A minibinder for ribulose-phosphate 3-epimerase

The target, ribulose-phosphate 3-epimerase from Eubacteriales: MTKIAASILSADFANLQRDCTRLMDEGVDVLHFDVMDGHFVPNISYGAPVLRSLHAALPDVFYDVHLMISDPARYAADFARAGAGLITFHLEAVPDTVEEVVAAIRATGCQVGLSIRPGTPVEAVYPYLGVVDLILVMSVEPGFGGQKFLPAAVQRLAALDAERRRRGCTTLLEVDGGINAETGPLCVQAGADWLVAGNSLFGAKDPAAVVRALHGLA

The starting binder, 69 residues long: NPPKTASQLTAEFIRLFSKIEKAPDDGDMDEFRRAQAEFLRWARENGFEPKHVASLAAYLDRFLARMSQ

A model of the two together, with the target as the first chain:
Amino acid sequence: MTKIAASILSADFANLQRDCTRLMDEGVDVLHFDVMDGHFVPNISYGAPVLRSLHAALPDVFYDVHLMISDPARYAADFARAGAGLITFHLEAVPDTVEEVVAAIRATGCQVGLSIRPGTPVEAVYPYLGVVDLILVMSVEPGFGGQKFLPAAVQRLAALDAERRRRGCTTLLEVDGGINAETGPLCVQAGADWLVAGNSLFGAKDPAAVVRALHGLA
Amino acid sequence: NPPKTASQLTAEFIRLFSKIEKAPDDGDMDEFRRAQAEFLRWARENGFEPKHVASLAAYLDRFLARMSQ
Repeated sequence: MTKIAASILSADFANLQRDCTRLMDEGVDVLHFDVMDGHFVPNISYGAPVLRSLHAALPDVFYDVHLMISDPARYAADFARAGAGLITFHLEAVPDTVEEVVAAIRATGCQVGLSIRPGTPVEAVYPYLGVVDLILVMSVEPGFGGQKFLPAAVQRLAALDAERRRRGCTTLLEVDGGINAETGPLCVQAGADWLVAGNSLFGAKDPAAVVRALHGLA
Repeated sequence: NPPKTASQLTAEFIRLFSKIEKAPDDGDMDEFRRAQAEFLRWARENGFEPKHVASLAAYLDRFLARMSQ
């Protein structure tokens, strides 16, 4: 069943508990916690102290931590202690030490995700199918909210779905960037298991309708 | 020339999207329409349901319409 992860980058940071509670009540499954360090991407978002406070307020939520940072191994334990359930890092941040970062995240007890930018060939993550728990396909360039969905993500998801079937592994496929009631179903058809949506949820007039559409409910 | 792989087609789409958003010209629009046709054919050949192929086509058409305004 398709899971919806709400990207809190689109929430009101002064009212995270309020905004996140509202979306969880509307049927969102996961909170997607976008960490940006100003080096891997040209913005700074928030870190482990914010996650710790949010987790303390909403302890039953699954936290999908997305590290858009240059040194994911250094900070993985901090996010795990703060309440992360899954920690995703970018292949482009650590092209020569992917296995080391996987091991560091595994050592915390969290699930491990590996992400690629739109310009990175999907074949680069094929060796990690069956090794990581999740592959995150960015359908926009990471570092900013509100960007338009890149339709090439449909083809990239389908290629990953075909390869995981060929290998007989159950690695989850997640997609992030420009996901809404129109683009989400395209990604699900292509094999996406988790849909990350930001402004289409937090900014919606009727978030329940968006949640139903993304879950595949008429 | 040999047929483009899925990854090659994807890379071309990403490049075209970026260029068209910044400074589109008629040659870029024609190239995008050709890439669009290949993508939709790929989707049909890879078992995408007709309704999803239609949705993808509509999304791509609206993208081009927004960029040409």

The site was a mostly helical patch of the target, with nonpolar Pro151, Ala152, Val154 and Leu186 lying among polar Glu123, Gln155, Arg156, Glu182 and Gln189. The starting binder laid its first helix against Glu123 and the stretch around Pro151, and its third mainly along Glu182 to Gln189. Its second helix and the following loop covered the area around Gln155 and Ala158. All structures and binding effects described here were computed, not measured.

Trial 1 made p.Phe48Tyr in that binder loop, and the modelled complex appeared less stable than the starting one. The phenylalanine had rested against target Val154, Ala158, Gln189 and Ala190, whereas the variant could not be placed reliably. In this arrangement, those largely nonpolar surroundings may have offered a hydroxyl no suitable partner.

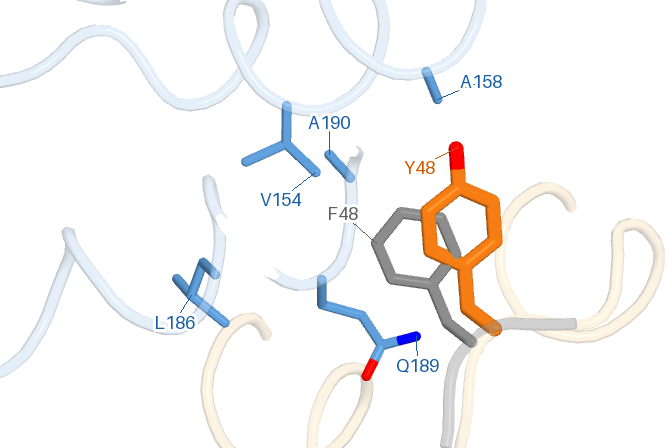
The p.Phe48Tyr change overlaid on the earlier pose, with the old side chain gray, the new one orange and target Val154, Ala158, Leu186, Gln189 and Ala190 blue. The close-ups each come from a single predicted structure, whose polar contacts are dashed; some don't hold up in repeat predictions, and the text doesn't count them.

In trial 2, the p.His52Ser variant showed poorer predicted binding, so the starting design stayed. From the binder's third helix, the histidine had touched target Pro185 and Gln189 and hydrogen-bonded to the latter. Serine gave no dependable model of the complex, and was perhaps too short to reach across.

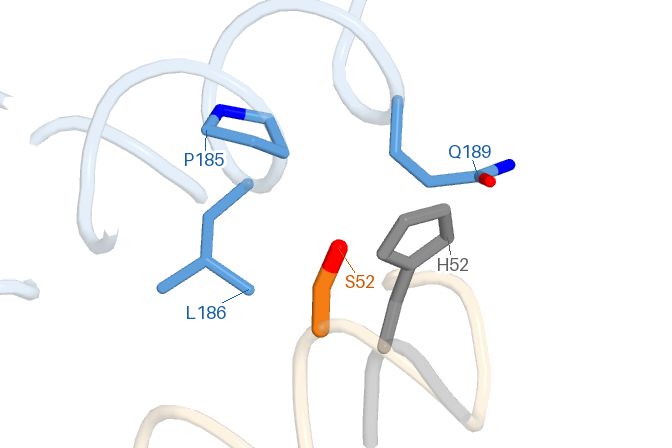
The p.His52Ser change overlaid on the earlier pose, beside target Pro185, Leu186 and Gln189.

Trial 3 made p.Ser55Leu, and predicted binding moved sharply upward. This third-helix serine had only grazed target Leu186, while leucine lay against Gln189, and the whole binder shifted. Its Ala6 and Ser7 gained backbone hydrogen bonds to target Glu123, and its Phe13 met Pro151. In exchange, binder Thr10, Ile14 and Phe17 left target Ala152, Pro118 and Leu150, respectively. The benefit probably reflected this reseating as well as the larger nonpolar side chain. The variant became the best design so far.

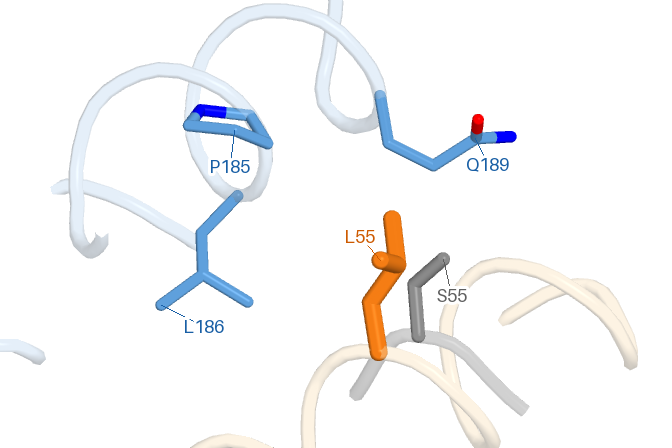
The p.Ser55Leu change near target Pro185, Leu186 and Gln189, with the old binder overlaid on the new pose.

Trial 4 repeated p.Phe48Tyr on this background, and the binder was now predicted to hold the target more tightly. In the shifted pose, binder Phe48 lay against target Gln155, and tyrosine formed a hydrogen bond to that residue. The same change thus had opposite effects in two settings, plausibly because the shift had brought a polar partner within reach. Tyr48 was carried forward.

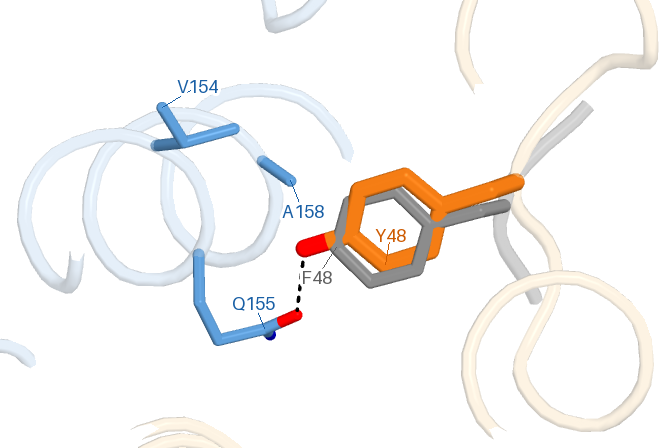
The p.Phe48Tyr change with target Val154, Gln155 and Ala158.

Carrying p.Phe13Met in trial 5, the computed complex appeared far less stable than that of the best design so far. The ring on the binder's first helix had spanned target Pro151, Ala152, Val154 and Gln155. With methionine no convincing placement emerged, suggesting that a flexible chain, although hydrophobic, could not replace a broad, rigid face.

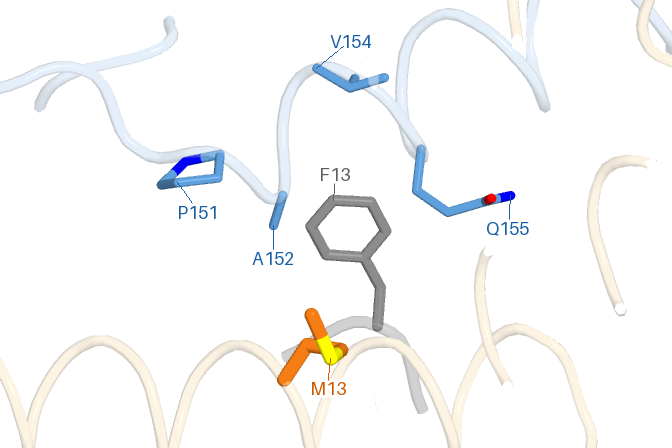
The p.Phe13Met change overlaid on the earlier pose, with target Pro151, Ala152, Val154 and Gln155.

The p.Tyr48Ser variant of trial 6 showed much poorer predicted binding. The tyrosine had hydrogen-bonded to target Gln155, and without it the binder's position became uncertain. Serine also has a hydroxyl, but holds it close to the backbone, so the ring's reach and bulk probably mattered.

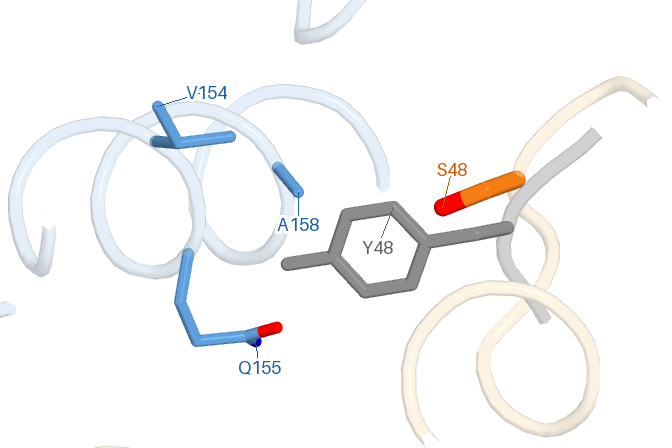
The p.Tyr48Ser change overlaid on the earlier pose, near target Val154, Gln155 and Ala158.

Trial 7 introduced p.Phe13Glu, and expected binding fell steeply. Again the ring over target Pro151, Ala152, Val154 and Gln155 was removed, and no trustworthy pose resulted. Besides sacrificing packing, glutamate would presumably have had to shed water to sit on a mostly nonpolar patch, which is costly for a charged group.

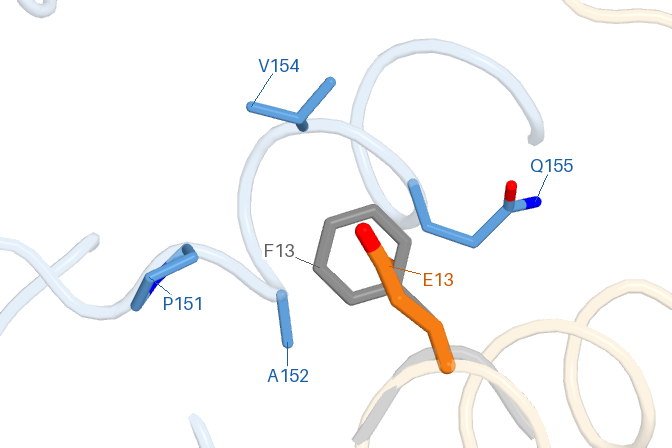
The p.Phe13Glu change overlaid on the earlier pose, facing target Pro151, Ala152, Val154 and Gln155.

Once p.His52Leu and p.Phe63Arg were made together in trial 8, the binder was predicted to bind more tightly. Its His52 had hydrogen-bonded to the backbone of target Leu186 and touched Gln189 and Ala190. Leucine instead nestled against Val154 and Gln189, and binder Tyr48 added packing against target Gln155. Position 63, farther along the third helix, had no persistent target contact before or after. Nonpolar packing by Leu52 is a reasonable explanation, but neither change was tested alone, so the credit cannot be assigned. Both were kept.

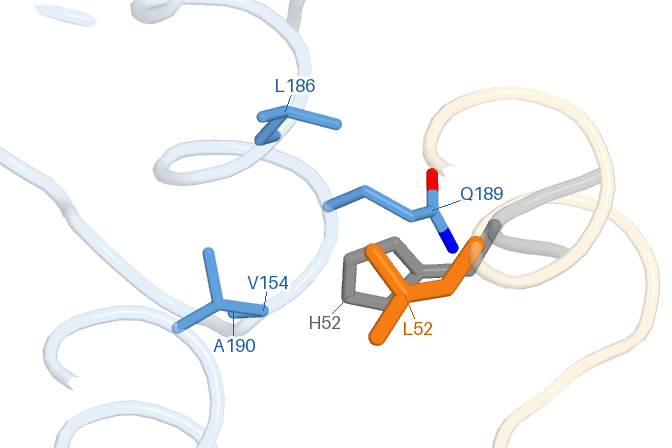
The p.His52Leu change among target Val154, Leu186, Gln189 and Ala190.

With p.Leu56Trp in trial 9, the modelled complex appeared less stable than that of the best design so far. This third-helix leucine had sat against target Leu186, and tryptophan reached Val154 as well. Binder Ala6 and Thr10 gained hydrogen bonds to target Gln155, and binder Glu49 a salt bridge to Arg165. However, binder Ala6, Leu9 and Phe13 lost their packing against Glu123, Gln155 and Val154, respectively. The bulky ring may have won its extra contact at the first helix's expense.

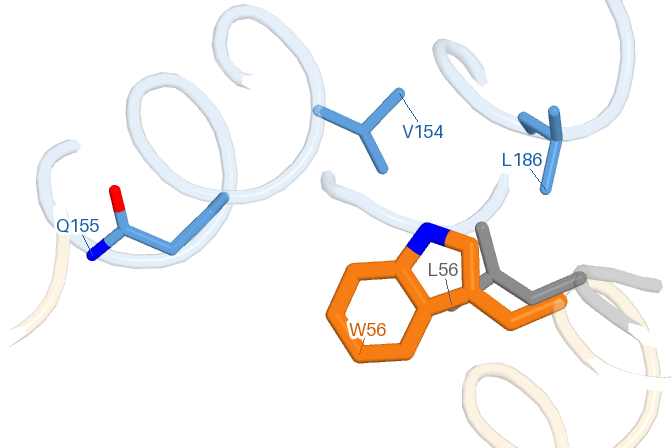
The p.Leu56Trp change with target Val154, Gln155 and Leu186.

In trial 10, the p.Leu56Val variant showed far poorer computed binding. The shorter valine scarcely reached target Leu186. Binder Ala6 and Thr10 again gained hydrogen bonds to target Gln155, but Tyr48 lost its own while picking up contact with Ala158. Packing of binder Ala6 against Glu123 and Phe13 against Val154 also went. With both a larger and a smaller residue faring worse, leucine seemed well sized for the gap, and it stayed.

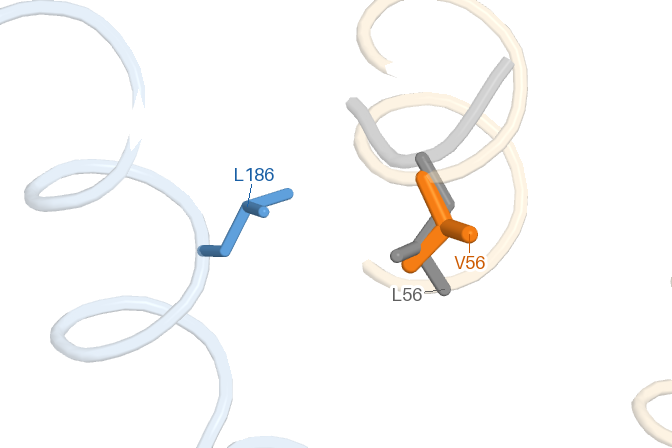
The p.Leu56Val change beside target Leu186.

Trial 11 made p.Pro24Glu, and predicted binding rose. Neither residue, at this spot in the binder's first helix, kept contact with the target, although binder Tyr59 gained packing against target Thr183. Replacing proline can ease a helix, but the contacts do not establish why this helped. Glu24 joined the best design so far.

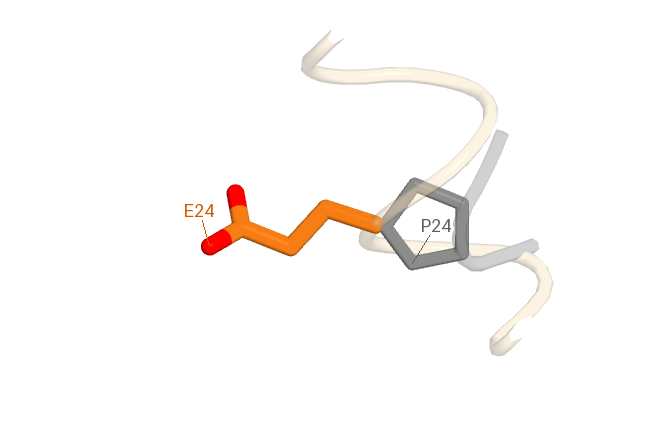
The p.Pro24Glu change, with no target residue near enough to draw.

With p.Phe17Ile in place for trial 12, the binder was expected to bind about as before. Both side chains reached target Pro151 from the first helix, though binder Tyr59 lost its contact with Thr183. An aromatic ring seemed unnecessary at position 17, but the change was not kept.

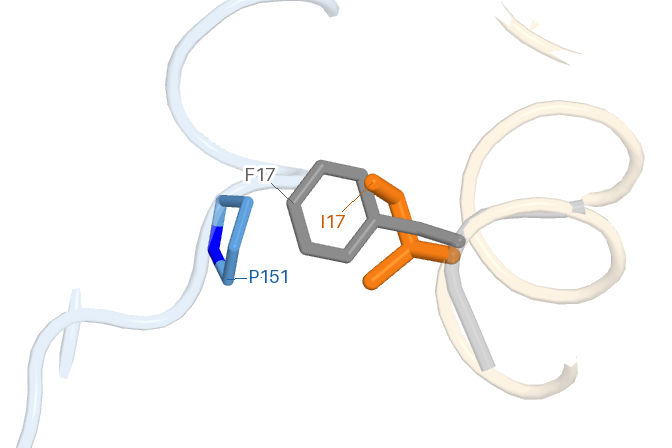
The p.Phe17Ile change next to target Pro151.

Carrying p.Thr5Ser in trial 13, the modelled complex appeared about as stable as that of the best design so far. Either residue in this binder loop only brushed target Glu123, so the missing methyl group probably had little to do there. Thr5 remained.

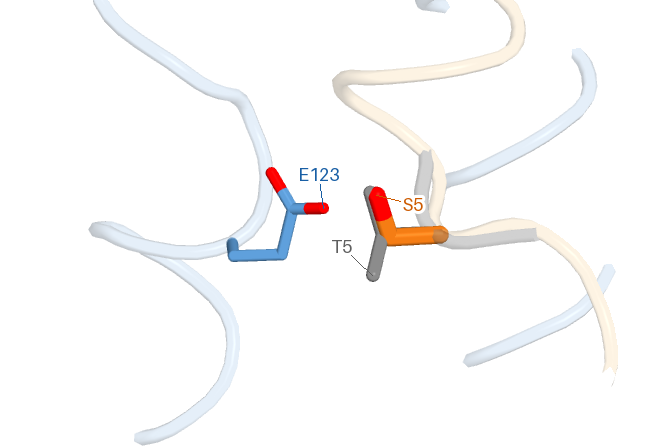
The p.Thr5Ser change near target Glu123.

The variant with p.Thr10Glu and p.Ala11Val, in trial 14, showed essentially unchanged predicted binding. On the first helix, Glu10 kept threonine's packing against target Arg156 and added a salt bridge, while position 11 made no lasting contact either way. Binder Leu52 also reached target Ala190. Pairing charges often barely repays the cost of taking them from water, though the two changes might also have offset each other. Neither was retained.

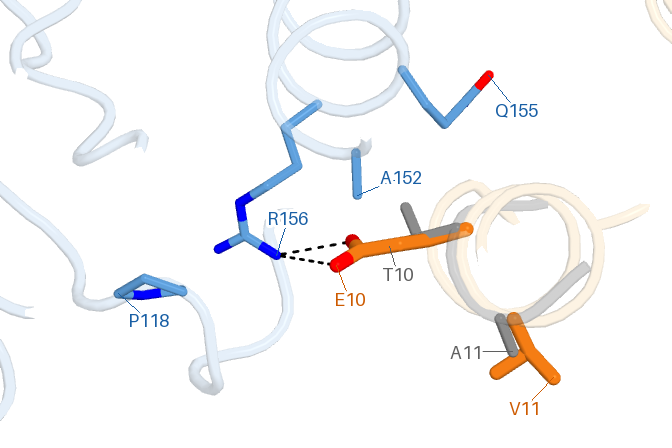
The p.Thr10Glu and p.Ala11Val changes with target Pro118, Ala152, Gln155 and Arg156.

Trial 15 introduced p.Tyr59Arg, and computed binding dropped sharply. The third-helix tyrosine had covered target Thr183 and Leu186. The variant took a different pose, in which arginine hydrogen-bonded to the backbone of target Asp96, lay against Glu99 and Glu100, and formed a salt bridge with Glu100. Those contacts apparently could not make up for leaving the earlier arrangement, which the ring may have helped to anchor.

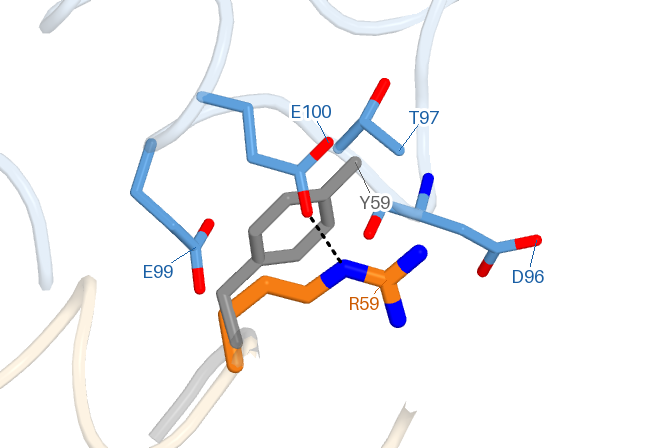
The p.Tyr59Arg change near target Asp96, Thr97, Glu99 and Glu100, with the old binder overlaid on the new pose.

Once p.Phe13Leu was made in trial 16, the binder was predicted to hold the target more loosely. Leucine still touched target Pro151 and Ala152 but no longer Val154 or Gln155. The penalty was smaller than for methionine or glutamate, perhaps because a branched hydrophobe imitated part of the ring. Phe13 stayed.

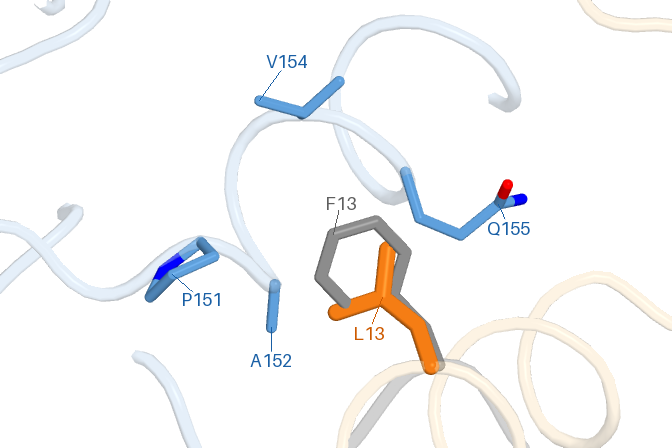
The p.Phe13Leu change with target Pro151, Ala152, Val154 and Gln155.

With p.Arg33Lys and p.Gln36Met in trial 17, the computed complex appeared roughly as stable as that of the best design so far. Both positions lay in the binder's second helix and lacked consistent target contacts before and after, which probably explains the indifference. The pair was not carried forward.

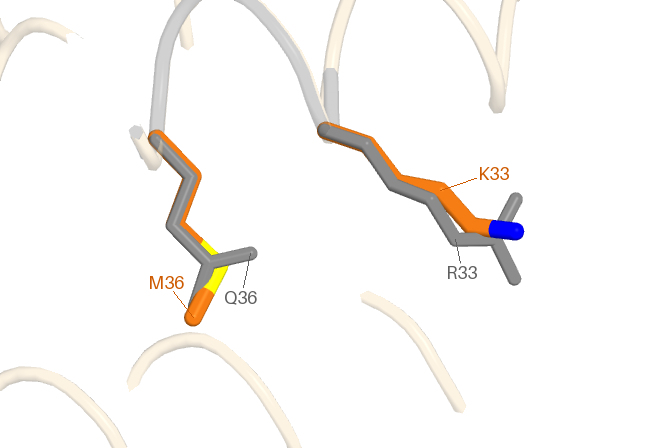
The p.Arg33Lys and p.Gln36Met changes, with no target residue near enough to draw.

In trial 18, the p.Glu49Leu variant showed about the same predicted binding. The glutamate in the binder's loop had hydrogen-bonded to target Gln189, whereas leucine made no regular contact. That bond seemingly contributed little on balance, and the change was not kept.

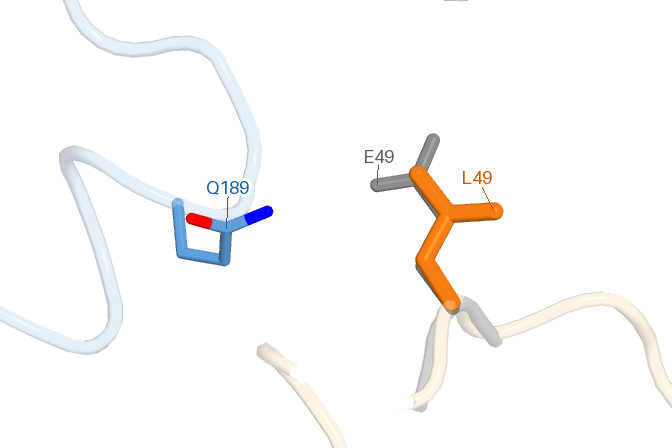
The p.Glu49Leu change beside target Gln189.

The best design of the series was the variant from trial 11, carrying p.Pro24Glu, p.Phe48Tyr, p.His52Leu, p.Ser55Leu and p.Phe63Arg. Its predicted binding was far better than the starting design's, and its interface was modelled with confidence.

Its sequence: NPPKTASQLTAEFIRLFSKIEKAEDDGDMDEFRRAQAEFLRWARENGYEPKLVALLAAYLDRRLARMSQ

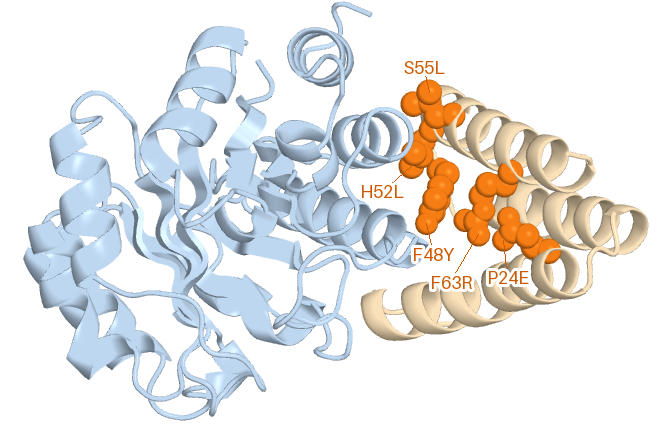
The whole final complex, with the target pale blue, the binder pale orange and the side chains that differ from the start as orange spheres.

Against this target, the predictions favor a closely fitted hydrophobic center. On the binder, that means phenylalanine at 13 across target Pro151, Ala152, Val154 and Gln155, leucine at 56 against Leu186, and tyrosine at 59 over Thr183 and Leu186. They favor leucine at 55 against target Pro185 and Gln189 and, in the resulting pose, tyrosine at 48 to hydrogen-bond with Gln155. Binder Leu52 is supported only together with Arg63, and Glu24 helps without a steady contact of its own. Around this center, binder Ala6 and Ser7 hydrogen-bond to target Glu123, and binder Arg62 and Arg66 pair with Glu182, though none of the four was varied.

Binder positions 5, 10, 11, 17, 33, 36 and 49 tolerated the changes tried. The predictions argue against small side chains at 48, 52 and 56, tryptophan at 56, loss of the ring at 13 or 59, and trading central packing for extra hydrogen bonds or salt bridges.